A nanobody against holo-[acyl-carrier-protein] synthase

A surface that mixes charged and amide side chains with small hydrophobic patches poses a double problem. A binder must cover the nonpolar groups closely while replacing the hydrogen bonds that the polar groups make with water. The site considered here, on holo-[acyl-carrier-protein] synthase from Synergistota, spreads such a mixture across helices, strands and loops.

The target sequence, possibly one domain of the protein: MIKGIGIDLCDIERMKKAAARAGFVERLFSKNEIAYAGDRADAALHYAAAFAAKEALAKAGGWGLGKMGLDACEVIRTEKGPIFNFSADFQSRLDEEGINQVFLSISHESGMAAAMVVLEG

The starting nanobody: QVQLVESGGGMVQPGGSLRLSCAASGFTFSSNIMHWVRRAPGKGPEWVSTISPKGRYKSYADSVEGRFTISRDNAKNTLYLQMNSLKPEDTALYYCAKLNTENPRGGLDYWGQGTQVTVSS

Co-folded model of the target and the binder:
Amino acid sequence: MIKGIGIDLCDIERMKKAAARAGFVERLFSKNEIAYAGDRADAALHYAAAFAAKEALAKAGGWGLGKMGLDACEVIRTEKGPIFNFSADFQSRLDEEGINQVFLSISHESGMAAAMVVLEG
Amino acid sequence: QVQLVESGGGMVQPGGSLRLSCAASGFTFSSNIMHWVRRAPGKGPEWVSTISPKGRYKSYADSVEGRFTISRDNAKNTLYLQMNSLKPEDTALYYCAKLNTENPRGGLDYWGQGTQVTVSS
């Protein structure tokens, strides 16, 4: 049963400018997210995608990014594509709301990163 | 099966140096972010350093920055930590670690058995 759907778009160039500011990426992203992006020639694309994913997740749950918290999740890359890794506290919250599966898809085109999240219970 | 084996620890006087190694097997080492974590007597785990899969991005805890250098040799599936200017507060059991990408809901890092570093006069 679908419990929620969220989608978000993040401007890659706006993220690139924001990411150039000292402390910005460290505040928004985990050590794993930063390390993964740091191997890439276009780190801003990966930051924009991860940010869009977090916003899409917050929209899907109806929480908003503020209530969800930036430390609730990180986006990690696997052989089968991007997935979320949740903090223990946030995983408990998903369990309490009857959310058993979280699906994430990421794409980019024309200077925008897009993420879609489906919550299933 | 993921295996991480740390070595290179020992007893050293303040100001001394040690080089830790972590032999990795059971996964594609060159595709994984790697971490060093330490546990001082009577304390919980403390993150020390992170290195990206290709080694282009490295980060350090404030307490060790400028003294420790993380590196990797992807051809030998080995992670390193060069520790210089060692202090008594660096005394700890040192572990290398990686994310568990196969179990995303509780995928905390895989850890080795650790190697003991003791810094005393």

Residues are numbered sequentially along each chain, not by an antibody scheme. Every structure and outcome here is computed, and none has been confirmed by experiment.

At the start, the binder's I33, H35, W47 and CDR2 loop meet the target helix spanning K31 to D39, with binder residues S52, K54 and R56 hydrogen bonding to D39. CDR3 reaches the target's I76, T78 and I83, and its R105 forms a salt bridge with target D95. Each step mutates the template, meaning the best design so far.

The first step, Y57→W in CDR2, is predicted to render the binder far less potent at binding than the template. Tyrosine lies against the target's I34, A35 and G38, and tryptophan keeps these neighbours while adding K31. Elsewhere, however, binder S52 loses its packing against target D39, binder R105 leaves target Q91, and binder K54 moves away from target R40. The larger ring may gain its contact by shifting the whole interface.

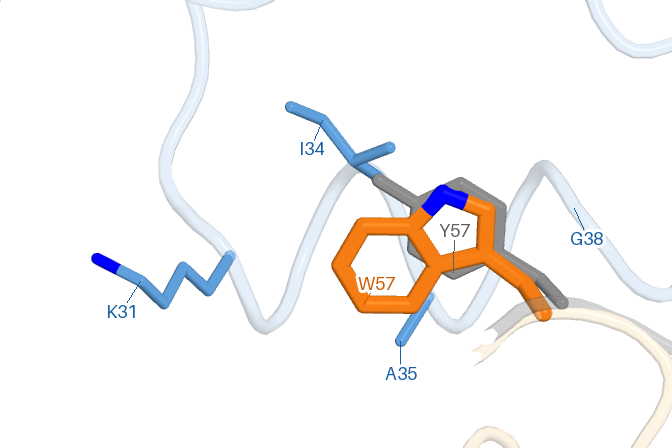
Y57→W beside target K31, I34, A35 and G38, with the old side chain gray, the new one orange and target residues blue. Only one of the repeated predictions is pictured each time, with dashes for its possible hydrogen bonds; only those that persist from model to model count as bonds in the text.

L99→G, in CDR3, greatly weakens predicted affinity. Leucine rests on the target's N32 and I76, bridging helix and strand, whereas the glycine variant cannot be placed reliably on the target. Removing the side chain probably leaves a cavity and loosens the loop.

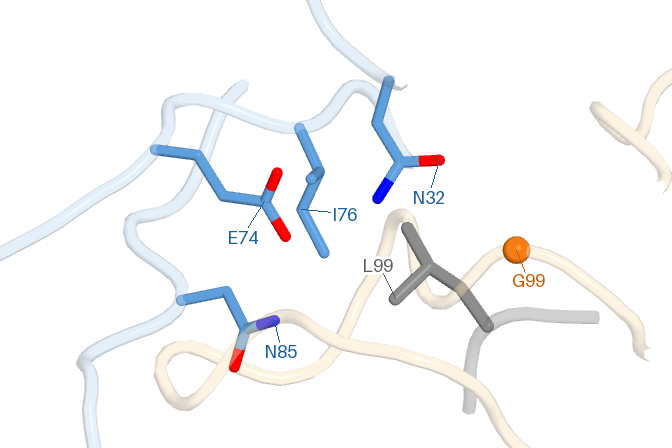
L99→G laid onto the template's pose, with target N32, E74, I76 and N85.

For G55→N/Y57→T/T101→R, the computed verdict is much worse binding. In the template, G55 grazes target D39, Y57 covers the helix and T101 meets target T78. The variant has no dependable binding geometry. Loss of the aromatic ring or crowding by arginine could be responsible, but the mutations cannot be judged separately.

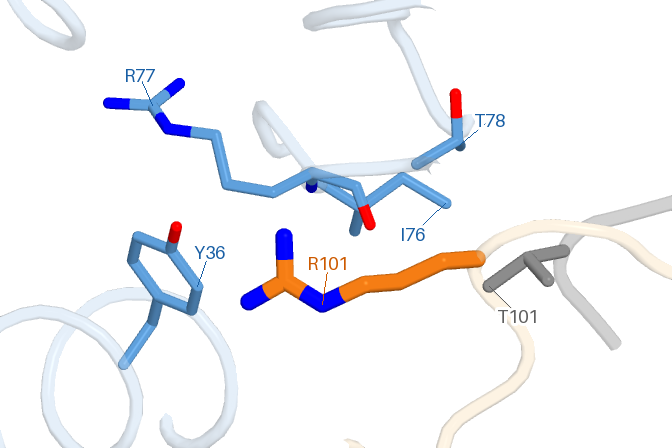
T101→R laid onto the template's pose, with target Y36, I76, R77 and T78.

The P53→M variant, modelled in complex with the target, is seemingly a stronger binder. The CDR2 proline only brushes target D39, while methionine lies against target Y36 and hydrogen bonds to D39 through its backbone. Proline lacks an amide hydrogen, so replacing it plausibly supplies a donor that the aspartate can use. Binder K54 also ceases to sit near the like charge of target R40. This variant becomes the template.

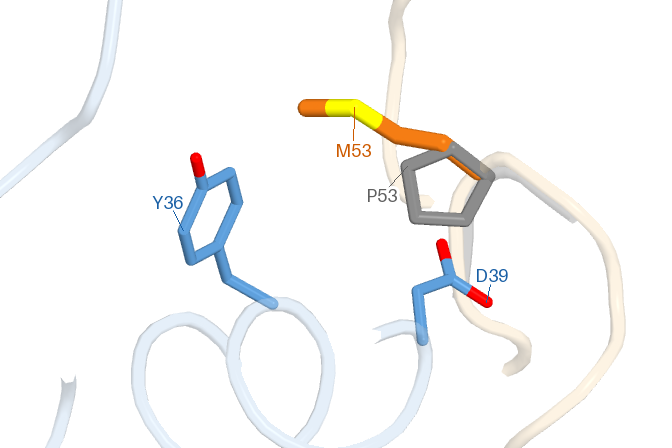
P53→M with target Y36 and D39.

One would expect I33→L/P104→I to bind far more weakly than the template. I33, in CDR1, nestles among the target's N32, A35 and Y36, and P104, in CDR3, lies on target I83 and N85. No trustworthy complex emerges for the variant. Leucine branches differently from isoleucine, and losing proline frees the backbone, so either mutation might spoil the fit.

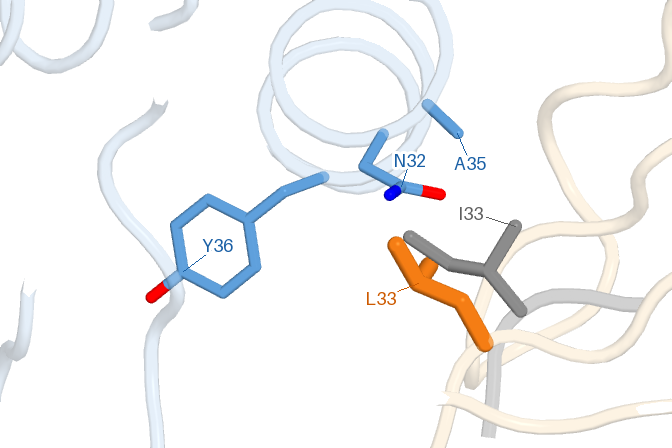
I33→L with target N32, A35 and Y36.

R105→L, in CDR3, is modelled as a probable impairment. In this template the arginine only skims the target's N85 and Q91, and leucine actually packs against Q91, so these contacts do not explain the result. One possibility is that the charge matters, since leucine cannot form the salt bridge to target D95 seen at the start.

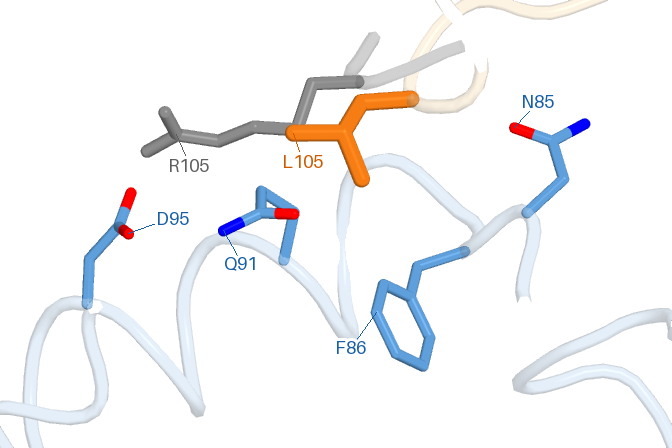
R105→L with target N85, F86, Q91 and D95.

S31→N/T101→I may, by prediction, render the binder more potent at binding. Position 31, in CDR1, makes no persistent contact before or after. In CDR3, threonine lies on target I76, whereas isoleucine lies on target T78. A larger nonpolar side chain that keeps threonine's β-branching may suit this patch, although the step does not isolate it. Both mutations join M53 in the template.

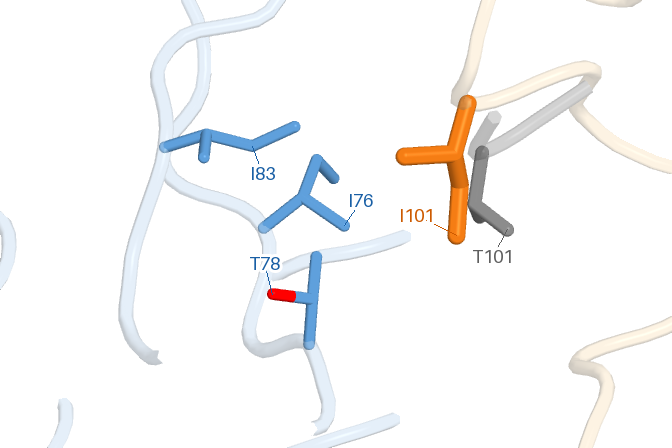
T101→I with target I76, T78 and I83.

I33→T sharply lowers predicted affinity. Isoleucine covers the target's N32, A35 and Y36, and with threonine the binder finds no convincing placement. Threonine is also β-branched but is shorter and polar, which suggests that this face of the helix needs a well-fitted hydrocarbon surface.

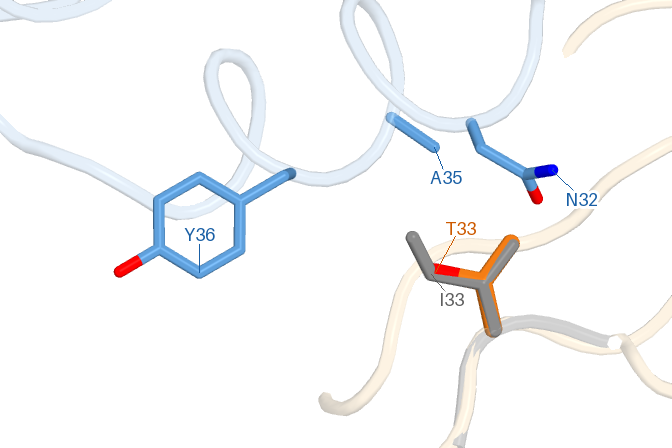
I33→T laid onto the template's pose, with target N32, A35 and Y36.

The computed verdict on S52→T is that binding is greatly worsened. Serine fits against the target's A35 and D39 and hydrogen bonds to the latter, while the variant's position on the target is uncertain. Because threonine keeps the hydroxyl, the likely difficulty is a lack of room for its extra methyl group.

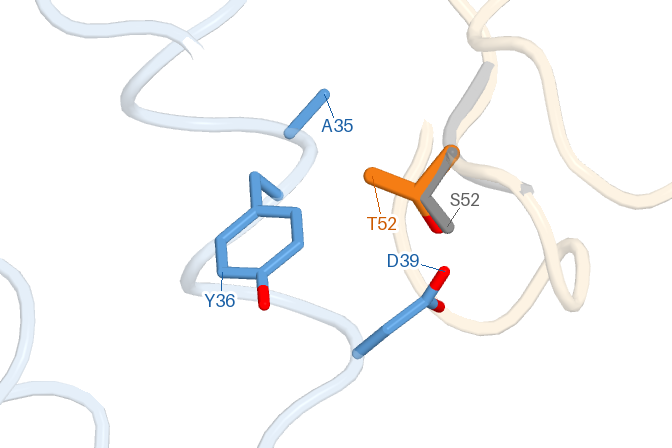
S52→T laid onto the template's pose, with target A35, Y36 and D39.

Modelled with the target, I33→F/M53→F/P104→N appears to be a far weaker binder. The template has I33 on the target helix, the M53 backbone bonded to target D39, and P104 against target N85. The variant yields no reliable arrangement to compare. Two new aromatic rings may crowd the helix, though the lost proline could also contribute.

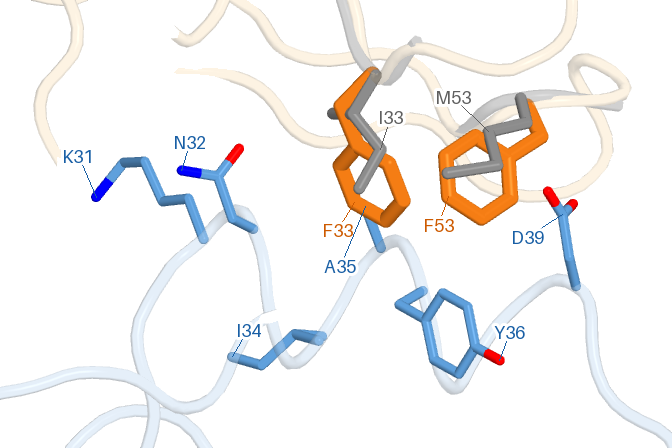
I33→F/M53→F laid onto the template's pose, with target K31, N32, I34, A35, Y36 and D39.

Y57→E/P104→Q/G106→T would be expected to bind much more weakly than the template. Glutamate still meets the target's I34, A35 and G38, but brings a charge to a largely nonpolar patch. P104's packing on target N85 gives way to a glancing contact between glutamine and target I83. G106's main-chain hydrogen bond with the backbone of target F86 disappears, and threonine merely brushes N85. Any of these changes could be costly.

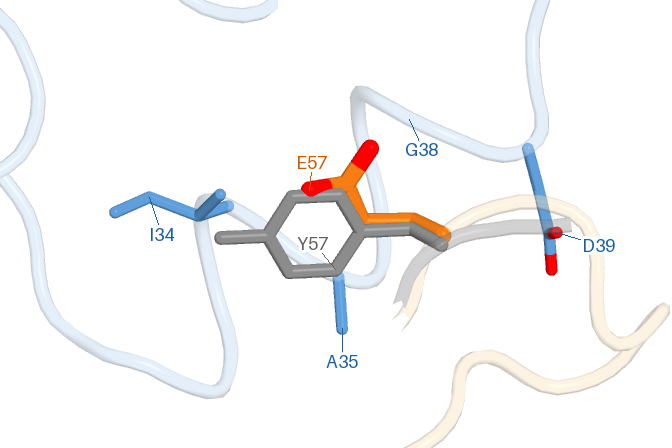
Y57→E with target I34, A35, G38 and D39.

For I33→L/P104→T/G106→Y, the prediction is a probable large impairment. The mutations alter the residues that cover the target helix, lie on target N85 and bond to target F86, and no credible bound structure results. Tyrosine may prevent the close backbone approach that glycine allows, but its effect is entangled with the other two.

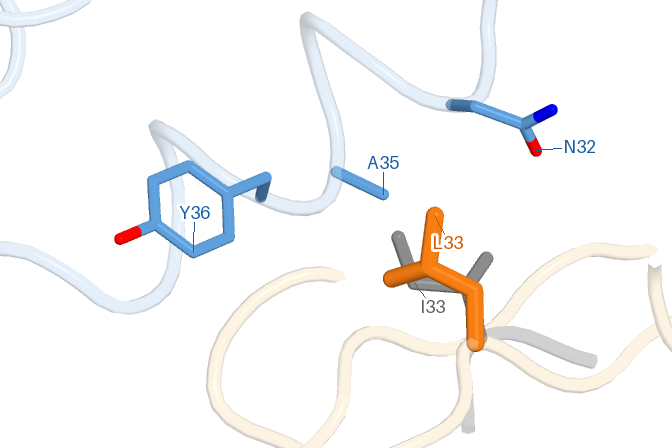
I33→L with target N32, A35 and Y36.

K54→R/E102→D/D109→Y is predicted to make the binder more potent at binding. R54 keeps the lysine's packing and backbone hydrogen bond with target D39, although it sits near the positive charge of target R40. Position 102 has no lasting contact in either form. Y109 hydrogen bonds to target N32, where the shorter aspartate made no steady contact, and binder L99 gains packing against target N85. The reach of tyrosine is a plausible explanation, though it is not tested alone. All three mutations enter the template.

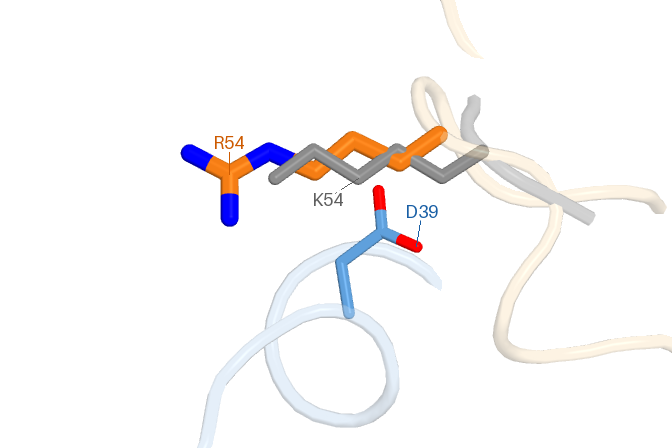
K54→R with target D39.

The reversion N31→S leaves predicted affinity about as it is. In the current template, binder N31 hydrogen bonds to target E79, and serine loses that bond. The bond thus seems worth little, perhaps because water serves as well, and this points to T101→I as the likelier source of the earlier paired gain. The template keeps N31.

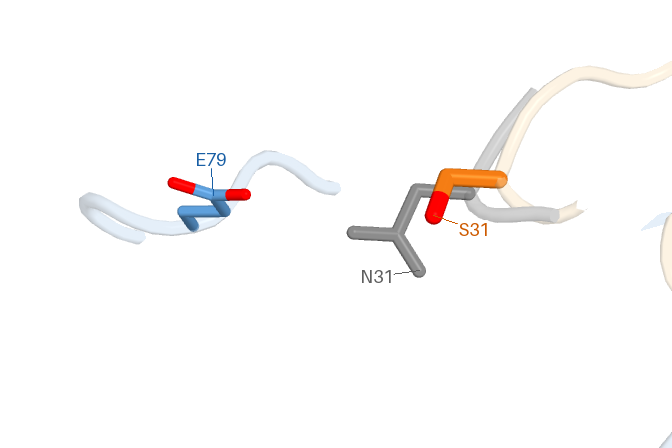
N31→S with target E79.

For the reversion R54→K, the computed verdict is roughly steady binding. Both residues lie against target D39 and bond to it through the backbone, and lysine avoids the approach to target R40 without evident benefit. Arginine therefore seems to have added little to the step that introduced it. The template keeps R54.

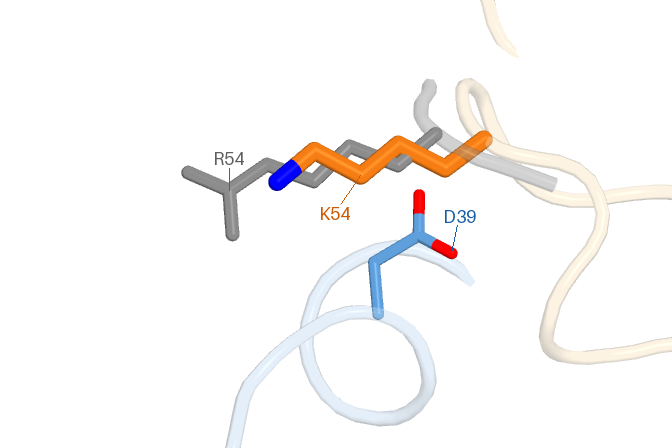
R54→K with target D39.

The best design overall carries S31→N/P53→M/K54→R/T101→I/E102→D/D109→Y. It is predicted to bind far better than the starting nanobody, and its interface is modelled with confidence.

Its sequence: QVQLVESGGGMVQPGGSLRLSCAASGFTFSNNIMHWVRRAPGKGPEWVSTISMRGRYKSYADSVEGRFTISRDNAKNTLYLQMNSLKPEDTALYYCAKLNIDNPRGGLYYWGQGTQVTVSS

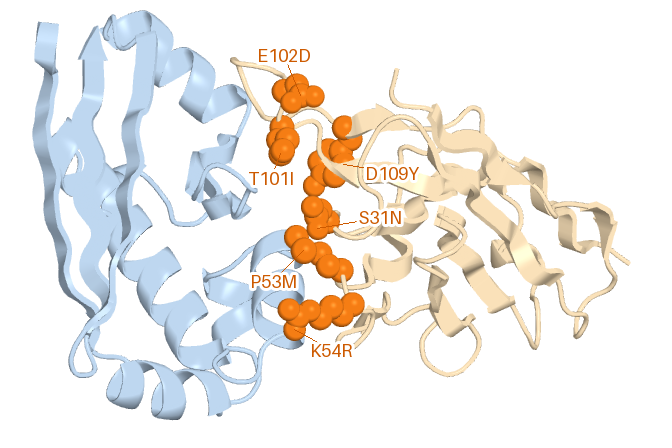
The final complex, with the target pale blue, the binder pale orange and side chains that differ from the start as orange spheres.

The predictions favor a binder that fits closely over the target helix, with isoleucine at 33, tyrosine at 57 and a small serine at 52. They favor surrounding target D39 with hydrogen bonds from that serine and from the binder backbone at 53, 54 and 56. Methionine is preferred to proline at 53, while lysine and arginine serve equally at 54. Binder H35 and Y109 supply polar partners for target N32, and binder W47 covers target K31, although H35 and W47 are never varied.

In CDR3, the predictions favor leucine at 99 against the target's strands, probably isoleucine at 101, and arginine at 105 within reach of target D95. Keeping binder P104 and G106 is prudent, though they are changed only alongside other mutations. The changes to avoid in the binder are extra bulk at 52 or 57, a smaller polar residue at 33, removal of the side chain at 99, and exchange of the charge at 105 for leucine.